# Fitting a minibinder to thiopurine S-methyltransferase

The starting design is a 72-residue minibinder that lays three strands against its target, thiopurine S-methyltransferase from Xanthomonas euvesicatoria pv. vesicatoria.

Target sequence: MDTNFWLERWQLGHTGFHQQEVLPLLQKHWHALDLPKEARVLVPLCGKTLDMHWLAAQGHRVLGVELSPLAVTQFFDEAGLQPQRHSSAAGEHFIAGPIEIICGDAFALDASALADCTAVYDRAALVALPAELRQHYLQTVYAPLPTHCHGLLITLEYPQAEKAGPPFSVDATHVHALFDSAWQVDQLEHRDILDQEPRFRDEGVTGLSTAVYRLQGR

Starting design: MKKNYYLKLEYNKDNNYLFLQAKRTKDGKTIKYFAMAGKFNEEAKEEFVEKAYKKFGKYITKEEIREVIKKV

Predicted structure:
């Protein structure tokens, strides 16, 4: 089973989970990373998330990675932006002001494409992957990041037997197992959200939480 | 007619990136959402207002858009 199969399945399901506003948890916790304003922020599997606009409005440069050409073109079109385009070995690049999106496979990124990203915002990316792909994802997306890179990671937790995913349940034990060898991991928030997620409750999920982690690369 | 509707502006003067959101809620749930983004400058302010009004005009007036952007 290859990585494109899971990315395509996540993308189909992501259409049903379309975010209609900037994530409140991003706005609440981002400044705990204490980044320089011009820090370049990687947003893997970014879709057309409005969070990239918010990050740009904080002064950052933003690098998104997204497989779907439709999602990428909709991101810019819906914001009223006219991106410039060019190609590289990594894929098609779309650039408007401080925002760049590589339309391509996150697992196929070259380390040079990530070399100046001193921050990462991981929401809806790690949780999109079945457990067997997560180490490869860290090797491809996190390991090439510069030393002392900072991150904000947002996960979901639920009894995995009650729902197959994606999104998958990724609890604190699993986050530490994935990240501790190279990152300091601090949980900033853990909150019950089942009442706000009727789709999960309708599928028989009895508990749903979200967690926010600050990642500090060694 | 504009119950639960509001404009939210994000702006950073160091990179002049402006992000304007307009949303309408009902029973705590967002039912309508629009966004505009771009570099801000005084010469393009009215052009930005016109573009935003084209997207949001059913729900907001040009004057309301101008008032939010004036805070920049």
């Amino acid at each position: 089973m290859d990585t494109n199969f899971w990315l395509e399945r996540w993308q189909l399901g992501h259409t049903g989970f379309h975010q209609q506003e900037v994530l409140p948890l991003l706005q609440k916790h981002w400044h705990a990373l204490d980044l320089p304003k011009e820090a370049r922020v990687l947003v893997p599997l970014c879709g057309k998330t409005l969070d990239m606009h918010w990050l740009a409005a904080q002064g950052h440069r933003v690098l998104g990675v997204e497989l779907s050409p439709l999602a990428v073109t909709q991101f810019f079109d819906e914001a009223g932006l006219q991106p410039q385009r060019h190609s590289s070995a990594a894929g098609e690049h779309f650039i408007a002001g401080p925002i760049e999106i590589i339309c391509g496979d996150a697992f196929a990124l070259d380390a040079s494409a990530l070399a100046d990203c001193t921050a990462v915002y991981d929401r809806a990316a790690l949780v999109a992957l079945p457990a067997e792909l997560r180490q490869h994802y860290l090797q491809t997306v996190y390991a090439p990041l510069p030393t002392h890179c900072h991150g904000l990671l947002i996960t979901l937790e639920y009894p995995q037997a009650e729902k197959a995913g994606p999104p998958f349940s990724v609890d604190a034990t699993h986050v530490h197992a994935l990240f501790d060898s190279a990152w300091q991991v601090d949980q900033l928030e853990h909150r019950d959200i089942l009442d706000q997620e009727p789709r999960f409750r309708d599928e028989g999920v009895t508990g749903l939480s979200t967690a926010v982690y600050r990642l500090q690369g060694r | 007619m504009k119950k639960n509707y509001y404009l939210k502006l994000e702006y950073n003067k160091d990179n002049n990136y402006l992000f304007l959101q307009a949303k309408r809620t009902k029973d705590g749930k967002t039912i309508k959402y629009f966004a505009m983004a771009g570099k801000f400058n005084e010469e393009a302010k009215e052009e930005f207002v016109e573009k935003a009004y084209k997207k949001f005009g059913k729900y907001i007036t040009k004057e309301e858009i101008r008032e939010v952007i004036k805070k920049v």

On the binder's second strand, Tyr17 and Phe19 rest against the target helix bearing His53 and Trp54. The first strand and its adjoining loop reach target Gln27, Lys37 and Gly59, while the third strand meets Leu50 and Ala79. Every structure and change in binding described here is a computed estimate, plausible but unmeasured.

## The three-stranded face

Q: In trial 1, binder Lys8 hydrogen-bonds to target Gln27, and Phe19 lies against target Val22, His53 and Trp54. After Lys8 to Ile and Phe19 to Gly, is the target bound more or less avidly?

A: Far less avidly, the prediction suggests, and no reliable pose emerges. Glycine removes the ring and tends to destabilize strands, a likely cause, though the two substitutions cannot be separated.

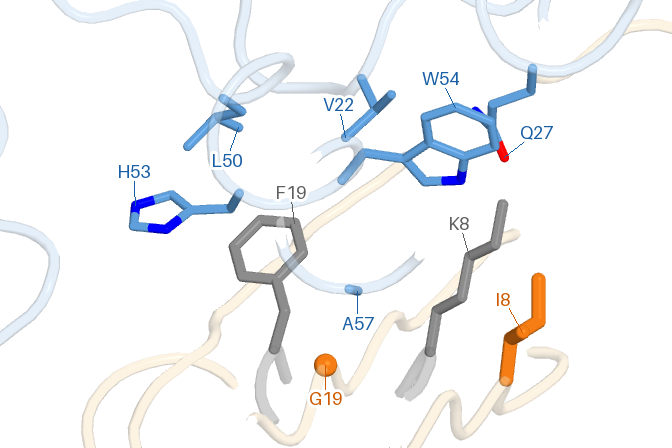
Lys8 to Ile and Phe19 to Gly, with old side chains gray, new ones orange, and target residues including Val22, Gln27, His53 and Trp54 blue. Here and below, any dashes link polar atoms that lie close in one sampled model; a bond that most other predictions lack is treated as absent in the text.

Q: Binder Leu9 has no lasting target contact, while Tyr33 touches target Gln20, Glu21 and Leu50. If Leu9 to Ile and Tyr33 to Pro are made in trial 2, does binding suffer?

A: No, predicted binding improves, and this becomes the working design. Ile9 stays off the target and Pro33 touches Leu50. Binder Glu10 and Thr30 gain hydrogen bonds to target Trp54 and Glu21, respectively, while Lys8 loses its own. The strands may settle more favorably, but neither substitution can be credited alone.

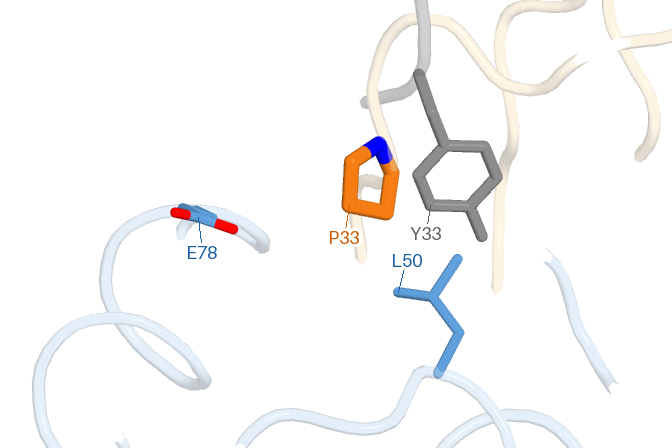
Tyr33 to Pro beside target Leu50 and Glu78, with the old binder overlaid on the new pose.

Q: Binder Pro33 meets target Leu50, and Ala35 touches target Leu81 and pairs its backbone with Ala79. Do Pro33 to Arg and Ala35 to Lys, in trial 3, leave the target held more firmly?

A: No, it is predicted to be held far less firmly. The binder has no dependable placement. Two long, positive side chains may be hard to accommodate on this largely nonpolar patch.

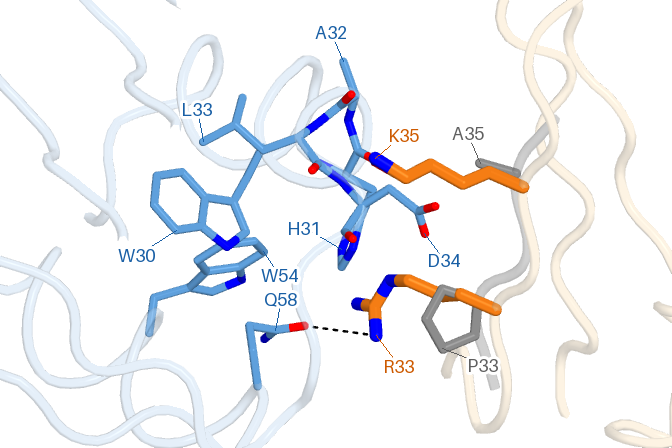
Pro33 to Arg and Ala35 to Lys, overlaid in the new pose, with target Trp30 through Asp34, Trp54 and Gln58.

Q: Binder Phe19 now contacts target Val22 and His53. Were the binder to carry Phe19 to Ile, as in trial 4, how would it fare?

A: Worse than the working design, by prediction. Ile19 keeps His53 but misses Val22, and binder Glu10 loses its hydrogen bond to target Trp54. A branched hydrophobic side chain apparently cannot span the surface that the flat ring covers.

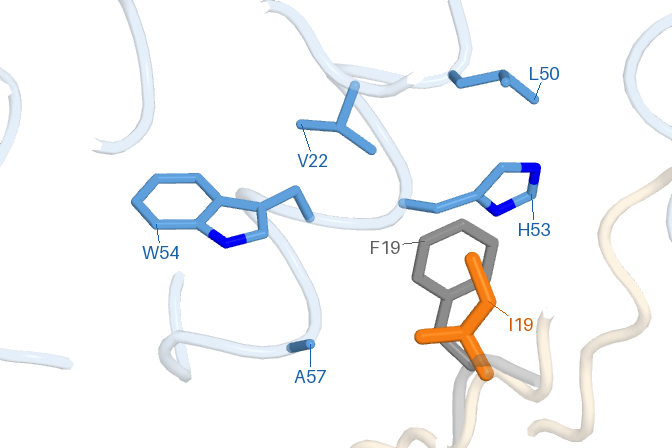
Phe19 to Ile among target Val22, Leu50, His53, Trp54 and Ala57.

Q: Binder Gln21 grazes target Glu21, Val22 and Leu50, and Phe34 rests on target Ala79 and Gly80. What do Gln21 to Trp and Phe34 to Leu do in trial 5?

A: They impair modelled binding. Trp21 presses against target Glu21 and Val22, Leu34 only skims its neighbors, and binder Glu10 and Thr30 lose their hydrogen bonds to target Trp54 and Glu21. The bulky indole may add packing at the expense of polar contacts.

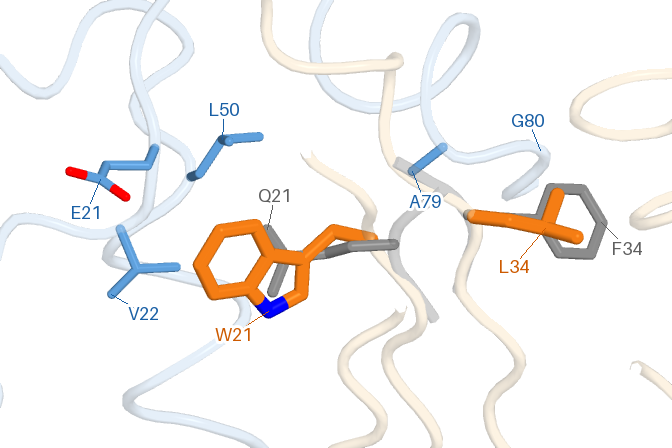
Gln21 to Trp and Phe34 to Leu with target Glu21, Val22, Leu50, Ala79 and Gly80.

Q: Binder Tyr17 hydrogen-bonds to target His53 and nestles against it, Ala56, Pro98 and Ile99, while Lys29 brushes target Glu21. Is binding lost with Tyr17 to Arg and Lys29 to Glu in trial 6?

A: Yes, computed binding declines sharply, leaving no trustworthy pose. Arginine may suit the ring's mostly nonpolar site poorly, and Glu29 could repel target Glu21.

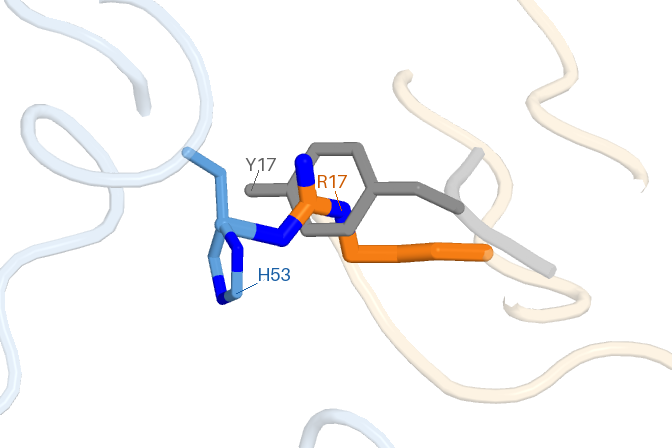
Tyr17 to Arg near target His53, with the old binder overlaid on the new pose.

## The second and third strands and their connecting loop

Q: Binder Ala22 makes no consistent target contact, and Phe34 lies on target Ala79 and Gly80. After Ala22 to Leu and Phe34 to Tyr in trial 7, is binding more or less avid?

A: More avid, according to the prediction, and both substitutions are carried forward. Leu22 remains off the target and Tyr34 touches Gly80. Binder Phe19 regains target Trp54, and Lys29 replaces Lys23 in a salt bridge to target Glu21. Leucine might improve the binder's internal packing, but its effect is not isolated.

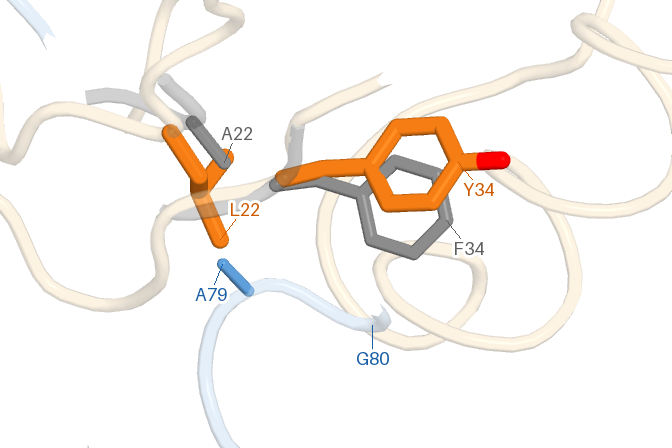
Ala22 to Leu and Phe34 to Tyr with target Ala79 and Gly80.

Q: Binder Gln21 just reaches target Val22, while Thr30 touches target Leu50 and shares a backbone hydrogen bond with Gln20. Do Gln21 to Trp and Thr30 to Ser give a firmer hold in trial 8?

A: No, the expected hold is weaker. The pose shifts, with Trp21 against target Val22 and Ser30 hardly meeting target Gln20. Tryptophan again accompanies a loss, though undoing the loop's contacts may also matter.

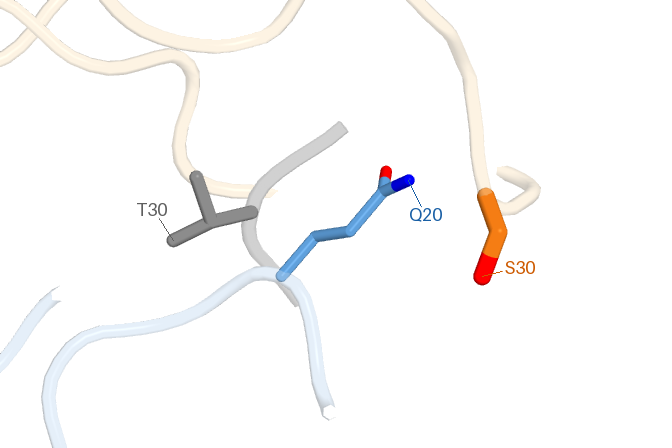
Thr30 to Ser near target Gln20, with the old binder overlaid on the new pose.

Q: Binder Pro33 now sits against target Leu50, Glu78 and Ala79. How does a binder carrying Pro33 to Ala fare in trial 9?

A: It is predicted to be on par with the working design, which is retained. Ala33 only grazes those residues, while binder Ile31 picks up target Phe17. The proline ring seems dispensable.

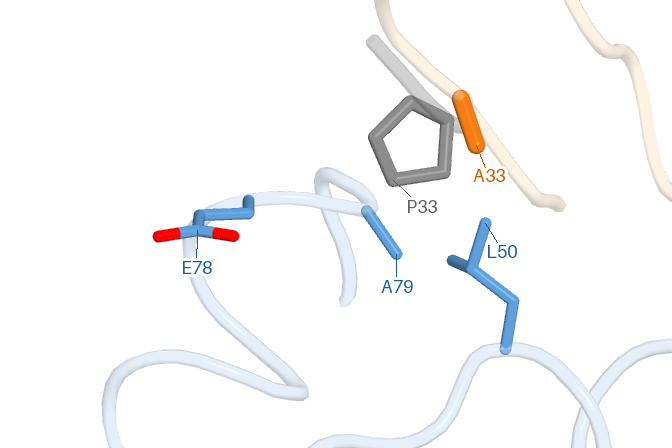
Pro33 to Ala beside target Leu50, Glu78 and Ala79.

Q: Binder Tyr17 hydrogen-bonds to target His53 and also contacts Ala56, Ala57, Pro98 and Ile99, while Gln21 skims target Val22. What do Tyr17 to Leu and Gln21 to Tyr do in trial 10?

A: They greatly impair predicted binding, and the binder's position becomes uncertain. Leucine lacks the ring and hydroxyl that engage His53, but added bulk at binder position 21 could share the blame.

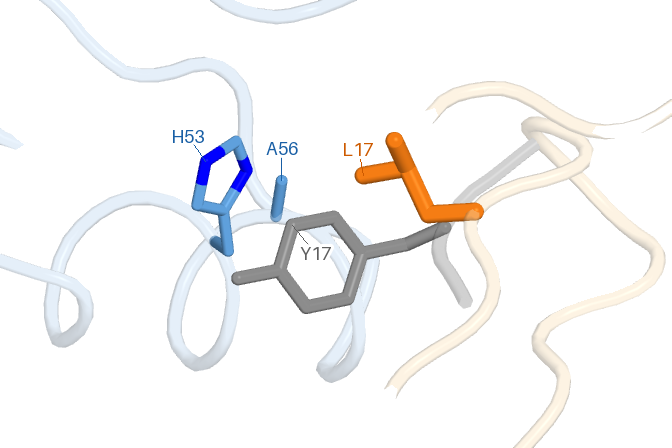
Tyr17 to Leu near target His53 and Ala56, with the old binder overlaid on the new pose.

## The edges of the interface

Q: Binder Asn12 hydrogen-bonds to the backbone of target Ala57 and Gln58 and touches Ala57 and Gly59. Is binding lost with Asn12 to Tyr in trial 11?

A: Yes, modelled binding declines. Tyr12 covers target Lys37 and Ala57 through Gly59 without those hydrogen bonds. Binder Asp14 also loses its salt bridge to Lys37, and Asn15 its bond to target Ala56. This stretch of backbone probably suits a small amide better than a ring.

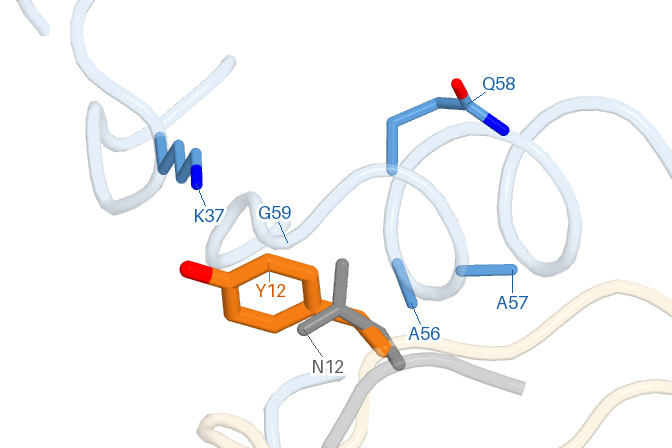
Asn12 to Tyr with target Lys37 and Ala56 through Gly59.

Q: Binder Lys29 touches target Gln20 and forms a salt bridge with Glu21, and Pro33 contacts target Leu50, Glu78 and Ala79. If Lys29 to Asn and Pro33 to Phe are made in trial 12, does binding suffer?

A: No, it is computed to hold steady, and the working design stays. Asn29 keeps Gln20 without the salt bridge, and Phe33 adds target His53. Either the effects offset each other or neither matters much.

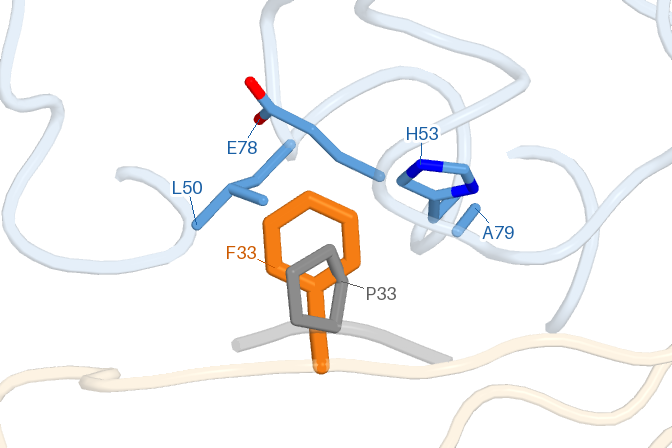
Pro33 to Phe among target Leu50, His53, Glu78 and Ala79.

Q: Binder Tyr34 leans on target Gly80. Does Tyr34 to Leu leave the target bound more firmly in trial 13?

A: Yes, slightly more firmly in the prediction, and it joins the working design. Leu34 only brushes target Ala79 and Gly80, but Lys51 on the binder's helix now hydrogen-bonds to the Gly80 backbone, perhaps using room the ring vacates. This casts further suspicion on Trp21 in trial 5.

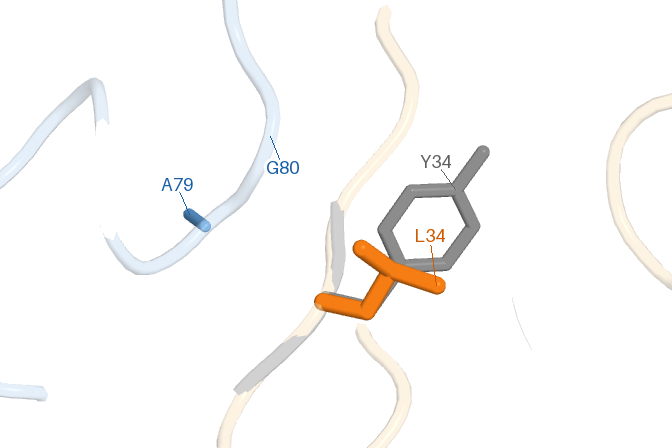
Tyr34 to Leu beside target Ala79 and Gly80.

Q: Binder Pro33 touches target Leu50, and Lys55 hydrogen-bonds to the backbone of target Glu78. How would the binder fare with Pro33 to Met and Lys55 to His, as in trial 14?

A: About equally, by prediction, so neither is kept. Met33 contacts target His53 and Ala79, while His55 scarcely reaches Glu78. The lysine's bond may be minor, or the new packing may compensate.

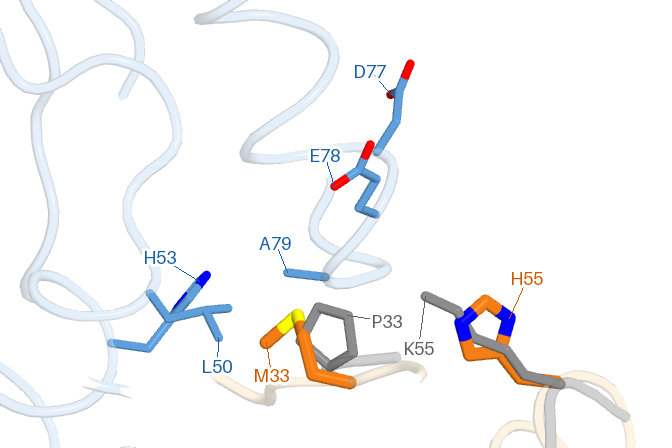
Pro33 to Met and Lys55 to His with target Leu50, His53 and Asp77 through Ala79.

Q: Binder Asn15 hydrogen-bonds to the backbone of target Ala56 and touches Gly59. After Asn15 to Thr in trial 15, is binding more or less avid?

A: Apparently neither; predicted binding is essentially unchanged, and Asn15 stays. Thr15 preserves both contacts and adds target Pro98, suggesting that another small polar residue can do the same job.

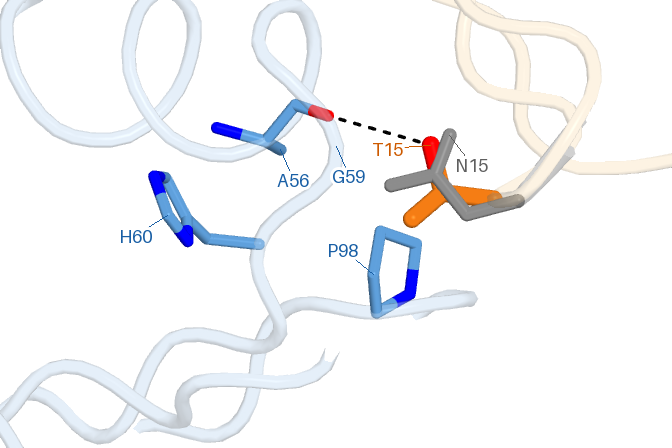
Asn15 to Thr with target Ala56, Gly59, His60 and Pro98.

## What this target wants

The best design comes from trial 13 and is predicted to bind far better than the start. It carries Leu9 to Ile, Ala22 to Leu, Tyr33 to Pro and Phe34 to Leu.

Final design: MKKNYYLKIEYNKDNNYLFLQLKRTKDGKTIKPLAMAGKFNEEAKEEFVEKAYKKFGKYITKEEIREVIKKV

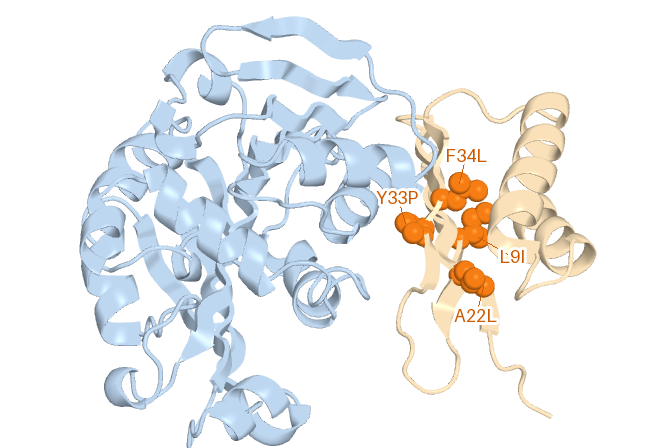
The final complex, with the target pale blue, the binder pale orange and side chains that differ from the start as orange spheres.

The predictions favor an aromatic center, with binder Tyr17 and Phe19 against the target surface around His53. The evidence is direct for Phe19, whereas Tyr17 is replaced only alongside other substitutions. Nearby, they favor small polar side chains at binder positions 12 and 15 that hydrogen-bond to the target backbone.

The best design also retains backbone pairing from binder Thr30 to target Gln20 and from binder Ala35 to target Ala79. Binder position 33 accepts proline, alanine and, in paired substitutions, phenylalanine or methionine, while leucine slightly outdoes tyrosine at 34.

The predictions argue against replacing the ring at binder position 19 or putting tyrosine at 12. With less certainty about the individual cause, they also disfavor removing Tyr17, placing a large aromatic at 21, and introducing positive charges at 33 and 35 together.